# Mutating a minibinder against a DUF86 protein

The starting design is an 83-residue minibinder, and its target is a DUF86 domain-containing protein from Methanosarcina acetivorans.

Target sequence: MRQEVIDKLELLEGYIAVLKDLQQYSFEEIEQNYVLRGAVERYLQISLECMLDIGEIIISMEKIKRPQSYKEIFRTLGENGILPETFARKIEPAVGFRNILVHMYAKVEVDKLYEKLQNGIEDMEDFIEYVARFLAERED

Starting binder: SDLFRAKELSFDEFMDAIDELVRLVKEEGAFEDESPFEIEDALMDYVLAYAELLTDEDGEMILRIDLDGTDEEIARRFIRARQ

Co-folded model of the target and the binder:
Amino acid sequence: MRQEVIDKLELLEGYIAVLKDLQQYSFEEIEQNYVLRGAVERYLQISLECMLDIGEIIISMEKIKRPQSYKEIFRTLGENGILPETFARKIEPAVGFRNILVHMYAKVEVDKLYEKLQNGIEDMEDFIEYVARFLAERED
Amino acid sequence: SDLFRAKELSFDEFMDAIDELVRLVKEEGAFEDESPFEIEDALMDYVLAYAELLTDEDGEMILRIDLDGTDEEIARRFIRARQ
Repeated sequence: MRQEVIDKLELLEGYIAVLKDLQQYSFEEIEQNYVLRGAVERYLQISLECMLDIGEIIISMEKIKRPQSYKEIFRTLGENGILPETFARKIEPAVGFRNILVHMYAKVEVDKLYEKLQNGIEDMEDFIEYVARFLAERED
Repeated sequence: SDLFRAKELSFDEFMDAIDELVRLVKEEGAFEDESPFEIEDALMDYVLAYAELLTDEDGEMILRIDLDGTDEEIARRFIRARQ
């Protein structure tokens, strides 16, 4: 399970690298190019899903009570000290955004996709750092 | 109660309402072999068909939803539609 978390952190780093490359495009370039818009949507979605997957694996690895909903994953990580509780609460709305990307295909306005692209990646990087720090502390 | 009748919900409020619907579906004894995440996703699909994605005055995304019925009626309709 520890190695599975490490492997998924590497995947998430790769997804973030793609999102960072997409940040170089202007709002107008993304608005006018369906392929770029689709890439932004897809990589935001799979990055958020990867974070949820990592959370579920850690909960299982630490023998914490299995969550019954996606929202419970980040809250459970915060309550059990894997993430700072304030950070866990900060990122809980990302579950809602992931659900919109999955269930309301093509309904998200380009300005919201652009905002998440420009402003949402730092939280994903912070997530990686907290999880990596947690794994290092539990190595022994 | 009426979780989704003429409501404007934050994502956090929407997720709480979906969690309540999941509980009601489970109380009916439906889909006991399915993952709770699968039921949650399916309920979101069902409810979000009646939703509009908006921006509030603070620039935050919200959902405007108008789905008729009490929570229990919605849960039973969902079970019937999914079976």

The binder's helix 2 runs from the target's Q68, S69 and Y70 to its H103 and M104. Helix 1 sets F11 against target G96, F97 and I100, while D16 forms a salt bridge with target K71. Strands 2 and 3 extend the interface to target V108 and K112.

All structures and binding outcomes here are predictions from modeling, with nothing measured. Each mutant is built on, and compared with, the best design so far, called the template. Mutations always refer to binder residues.

## K26R

How does K26R affect affinity for the target?

Result: Predicted affinity shows no discernible change. Neither lysine nor arginine makes steady target contact from this helix 1 position, so the swap probably has little to act on. The template keeps K26.

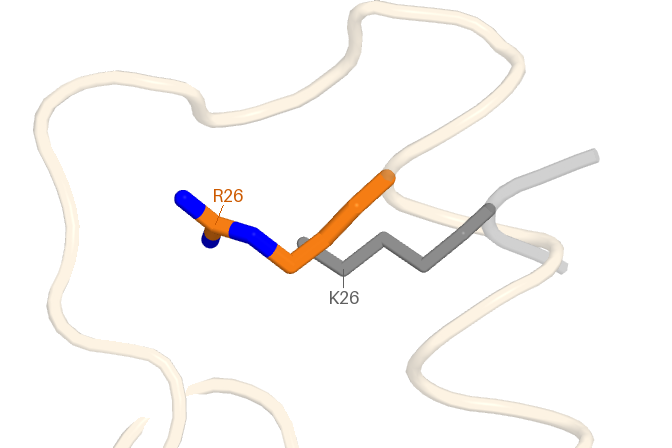
K26R, with no target residue near enough to draw; close-ups show old side chains in gray, new ones in orange and target residues in blue. Each close-up shows one of several predicted models, with close polar atoms joined by dashes; a bond that most other predictions lack is treated as absent in the text.

## M15E/L63V

Does M15E/L63V weaken or strengthen binding?

Result: It greatly strengthens predicted binding, and this mutant becomes the template. In helix 1, M15 only grazes target K71 and N99, whereas E15 packs against K71, forms a salt bridge with it and hydrogen bonds to N99. In strand 3, the shorter V63 gives up leucine's packing on target I100 and M104, while binder F11 picks up target N99 and M104.

A carboxylate suits a site between a lysine and an amide, but the mutations arrive together, so neither can take the credit alone.

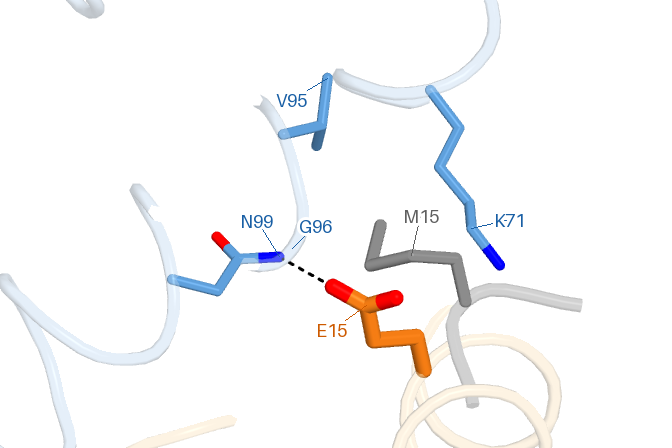
M15E beside target K71, V95, G96 and N99.

## P36E

P36E: keep or toss?

Result: Toss; modeled binding worsens. P36, early in helix 2, packs against target R66 and Q68. Glutamate retains Q68 and forms a salt bridge with R66, though binder E15 stops packing on target K71. An exposed charge pair may be worth less than the fit of proline's rigid ring.

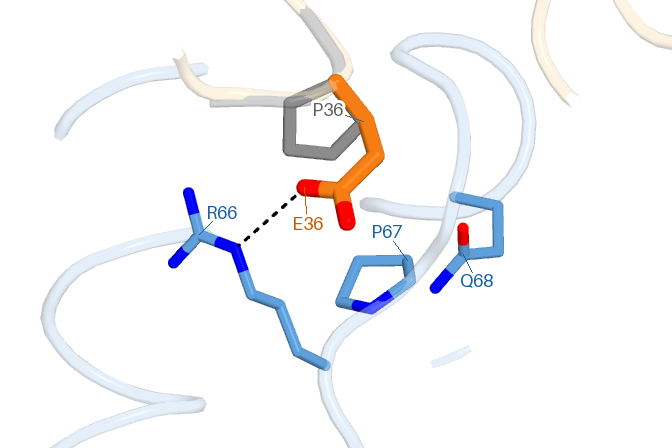
P36E with target R66, P67 and Q68.

## F37W

Is F37W something I'd regret ordering?

Result: Probably, as binding is predicted to get worse. From helix 2, F37 nestles among target E56, P67, S69, Y70 and I73. Tryptophan holds on to only E56 and Y70, suggesting that its larger ring cannot settle into the same space. F37 stays.

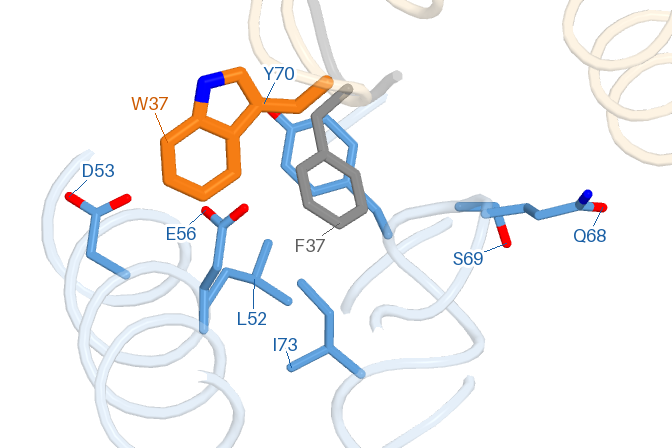
F37W among target residues including E56, S69, Y70 and I73.

## F37I

Will the target be bound less tightly after F37I?

Result: Yes, less tightly in the model, so the template stands. Isoleucine preserves most of phenylalanine's contacts but misses target P67, and binder P36 loses target R66. With both a larger and a smaller hydrophobic residue falling short, shape seems to matter here.

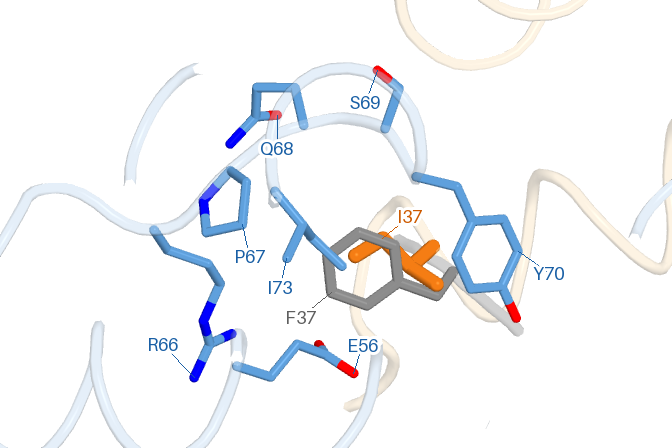
F37I among target E56, P67, S69, Y70 and I73.

## D45F

True or false: D45F would cost the binder some of its binding.

Result: True, and the predicted loss is large. D45 in helix 2 hydrogen bonds to target H103. Phenylalanine cannot make that bond and hardly reaches the histidine, so the mutant apparently trades a useful polar contact for idle bulk. D45 remains.

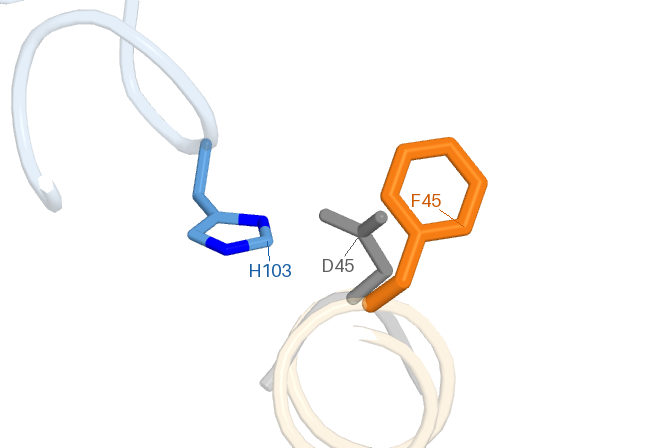
D45F next to target H103.

## D19Q

What does D19Q do to affinity?

Result: Predicted affinity decreases, and the mutation is dropped. D19 in helix 1 only brushes target S69 and K71, while glutamine packs against S69. That added contact doesn't explain the decline, but removing a negative charge near the lysine might.

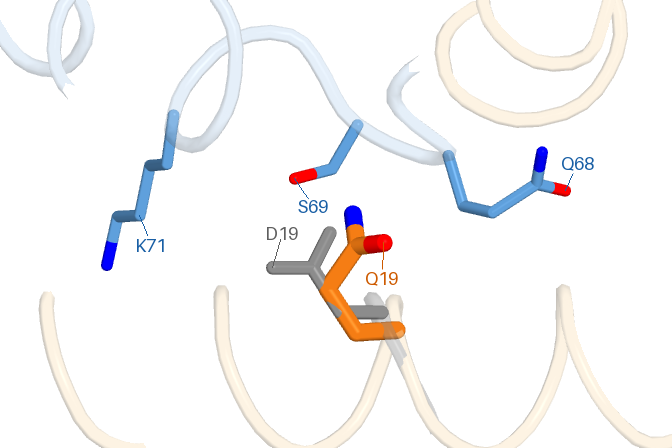
D19Q near target Q68, S69 and K71.

## L53M

Does L53M strengthen or weaken binding?

Result: Neither; computed binding is about steady. L53 in strand 2 rests on target M104 and K107, and methionine retains only M104. The K107 packing seems dispensable, but with nothing gained, the template keeps leucine.

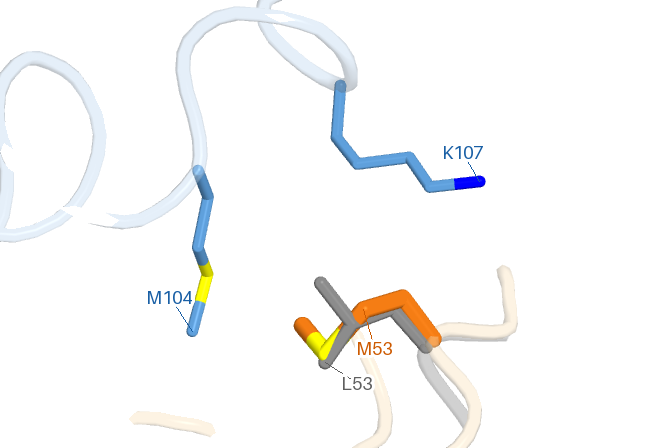
L53M with target M104 and K107.

## E40L

Keep or toss E40L?

Result: Toss; it fares far worse in the prediction, which yields no reliable bound structure. In the template, E40 of helix 2 packs against target S69 and Y70 and hydrogen bonds to the Y70 backbone. Leucine's side chain cannot form that bond, a plausible cause, though the mutant's own contacts are uncertain.

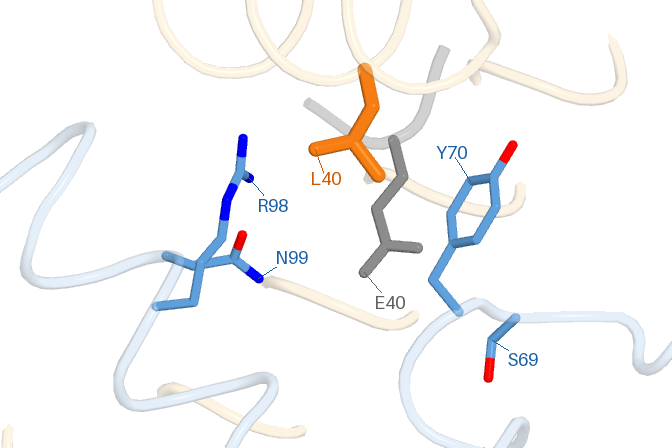
E40L with target S69, Y70, R98 and N99.

## K26V

Would I regret ordering K26V?

Result: Not really, since predicted binding is essentially unchanged. Lysine and valine both merely skim target Q68. As with arginine earlier, this peripheral position seems to contribute little, and K26 stays.

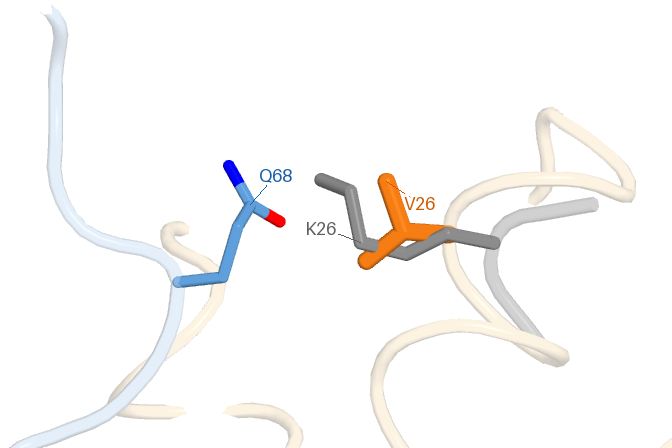
K26V near target Q68.

## L53V

Is the target held less tightly after L53V?

Result: No, about equally tightly in the model. Valine reaches target M104 and K107 just as leucine does. Together with L53M, this suggests room for hydrophobic side chains of several sizes. The template is unchanged.

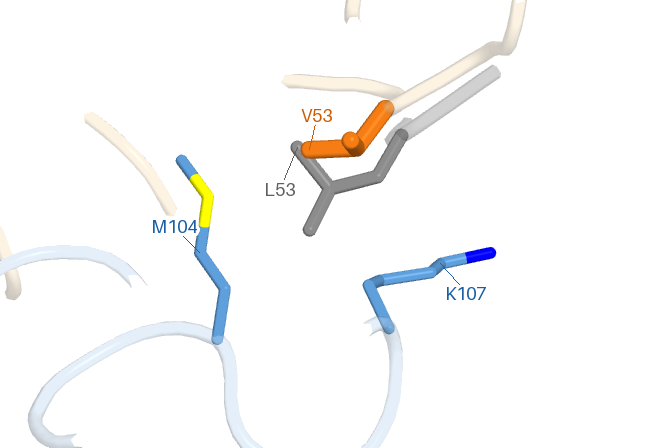
L53V against target M104 and K107.

## P36T

True or false: P36T would cost some binding.

Result: True, predicted binding drops. Threonine makes no lasting target contact where proline packs on target R66 and Q68, and neighboring binder F37 loses target P67. With glutamate also falling short, proline may be helping to seat this end of the helix against the target's loop. It stays.

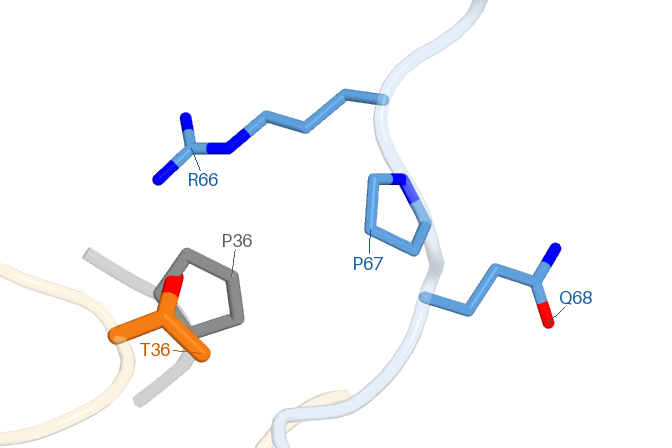
P36T beside target R66, P67 and Q68.

## E40Q

How does affinity respond to E40Q?

Result: Computed affinity decreases, so E40 is retained. Glutamine keeps the packing and backbone hydrogen bond with target Y70 but lets go of target S69. Elsewhere, binder E15 loses its salt bridge to target K71, and binder D41 stops packing on Y70.

Both neutral replacements do worse than glutamate, and the one that preserves the hydrogen bond suffers less. The charge and the bond probably each contribute.

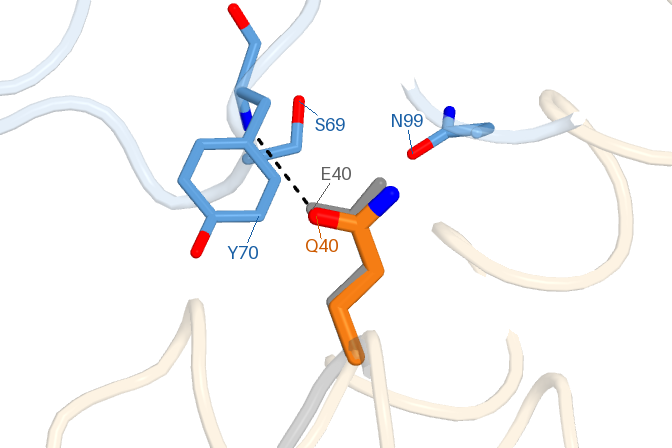
E40Q with target S69, Y70 and N99.

## F11I

Is binding weaker or stronger with F11I?

Result: Stronger, by prediction, and F11I joins the template. F11 in helix 1 covers target G96, N99, I100 and M104, while isoleucine touches just G96 and I100. However, binder E15 gains a hydrogen bond to the target's G96 backbone, binder K26 gains one to target Q68, and binder L53 reaches target I100.

Glycine leaves the target's backbone exposed, and a smaller side chain may let the binder settle more closely around it.

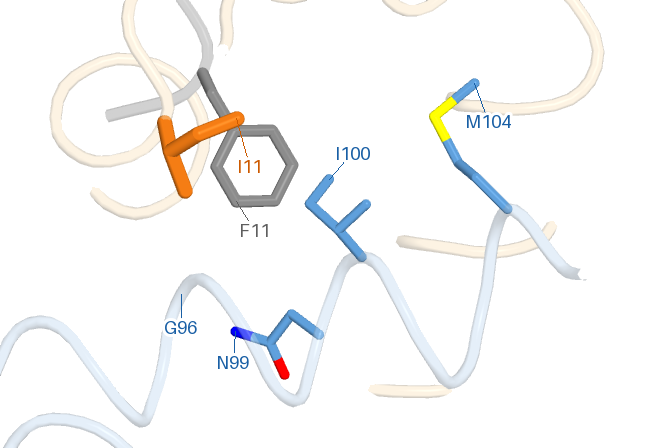
F11I facing target G96, N99, I100 and M104.

## V63I

V63I: one to keep or one to toss?

Result: Either, as modeled binding hardly moves. V63 sits at the fringe of target I100 and M104, and the longer isoleucine packs against I100. The extra contact brings no evident benefit, so V63 carries on.

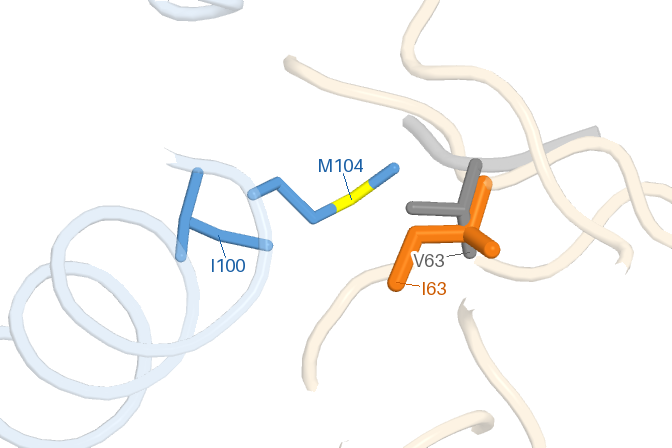
V63I near target I100 and M104.

## I11L/D41Q

Is I11L/D41Q an order I'd regret?

Result: Not really; expected binding is about the same, and neither mutation is adopted. Leucine meets target G96 and I100 as isoleucine does. In helix 2, D41 hydrogen bonds to target Y70 and H103 and forms a salt bridge with target R98. Glutamine still packs on Y70 and H103, but its hydrogen bonds go to target R98, N99 and H103.

The new bonds may make up for the lost charge pair, although effects at the two positions could also be canceling.

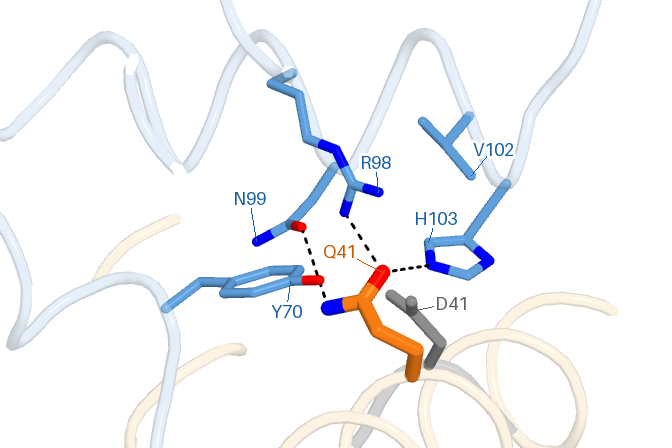
D41Q among target Y70, R98, N99, V102 and H103.

## F37D

Will F37D loosen the hold on the target?

Result: Yes, the predicted hold is much looser, and F37 stays. Of phenylalanine's packing partners, aspartate keeps only target Y70, and it brings a negative charge close to target E56. Repulsion on top of lost packing likely explains why it fares worse than tryptophan or isoleucine.

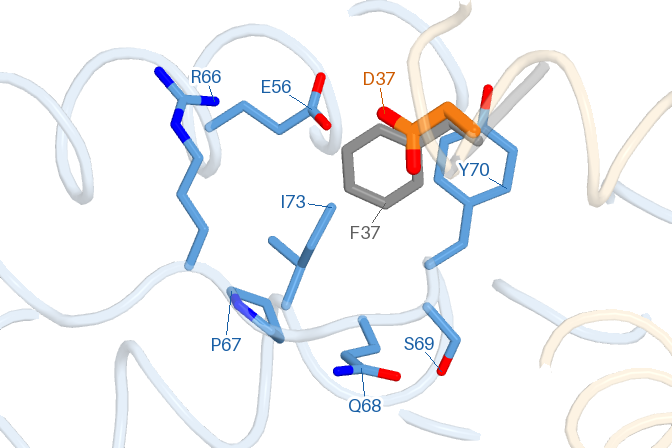
F37D among target E56, P67, S69, Y70 and I73.

## M61I

True or false: M61I would cost the binder some binding.

Result: False; predicted binding improves, making this the new template. In strand 3, M61 packs on target F97 and I100, whereas isoleucine contacts target I100, M104 and K107. Binder I11 and F14 also reach target M104. At target K112, a salt bridge from binder E60 replaces a backbone hydrogen bond from binder G59, and binder L53 loses target I100 and V108.

Isoleucine's branched side chain suits a strand and may help gather hydrophobic residues around the target's M104.

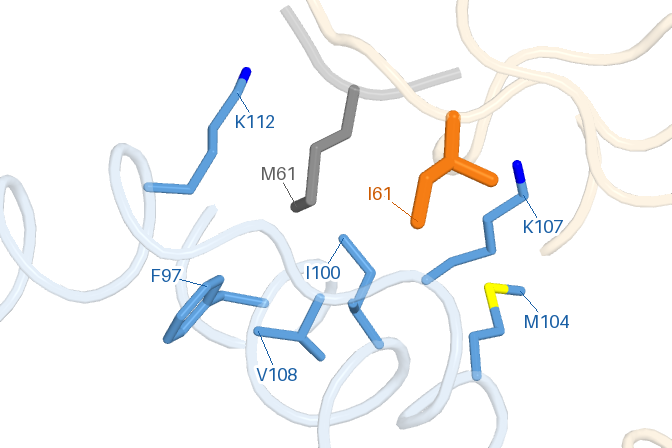
M61I with target F97, I100, M104, K107, V108 and K112.

## The best design

The best design carries F11I/M15E/M61I/L63V. It is predicted to bind far better than the starting design, with a confidently modeled interface.

Final binder: SDLFRAKELSIDEFEDAIDELVRLVKEEGAFEDESPFEIEDALMDYVLAYAELLTDEDGEIIVRIDLDGTDEEIARRFIRARQ

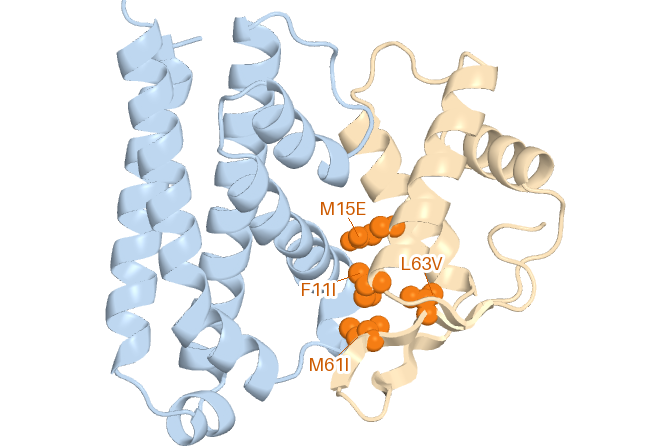
The final complex, with the target in pale blue, the binder in pale orange and side chains that differ from the start as orange spheres.

## What this target wants

In helix 2, the predictions favor proline at 36 against the target's loop and phenylalanine at 37 among target E56, P67, S69, Y70 and I73. They also favor glutamate at 40 for the target's Y70 backbone and aspartate at 45 for its H103. Position 41 sits in a polar network with target R98 and H103, where glutamine appears tolerable, at least alongside I11L.

Around target K71, the favored design is acidic, with salt bridges from binder D12, E15 and D16, and D19 nearby. Over target G96, I100 and M104, the models prefer branched aliphatic side chains, with isoleucine beating phenylalanine at binder position 11 and methionine at 61. Binder positions 26, 53 and 63 look more forgiving.

The largest predicted losses come from putting a negative charge at 37, beside target E56, or replacing the hydrogen-bonding acids at 40 and 45 with hydrophobic residues. The predictions also argue against resizing F37, neutralizing D19 or E40, and giving up P36, even for a new salt bridge.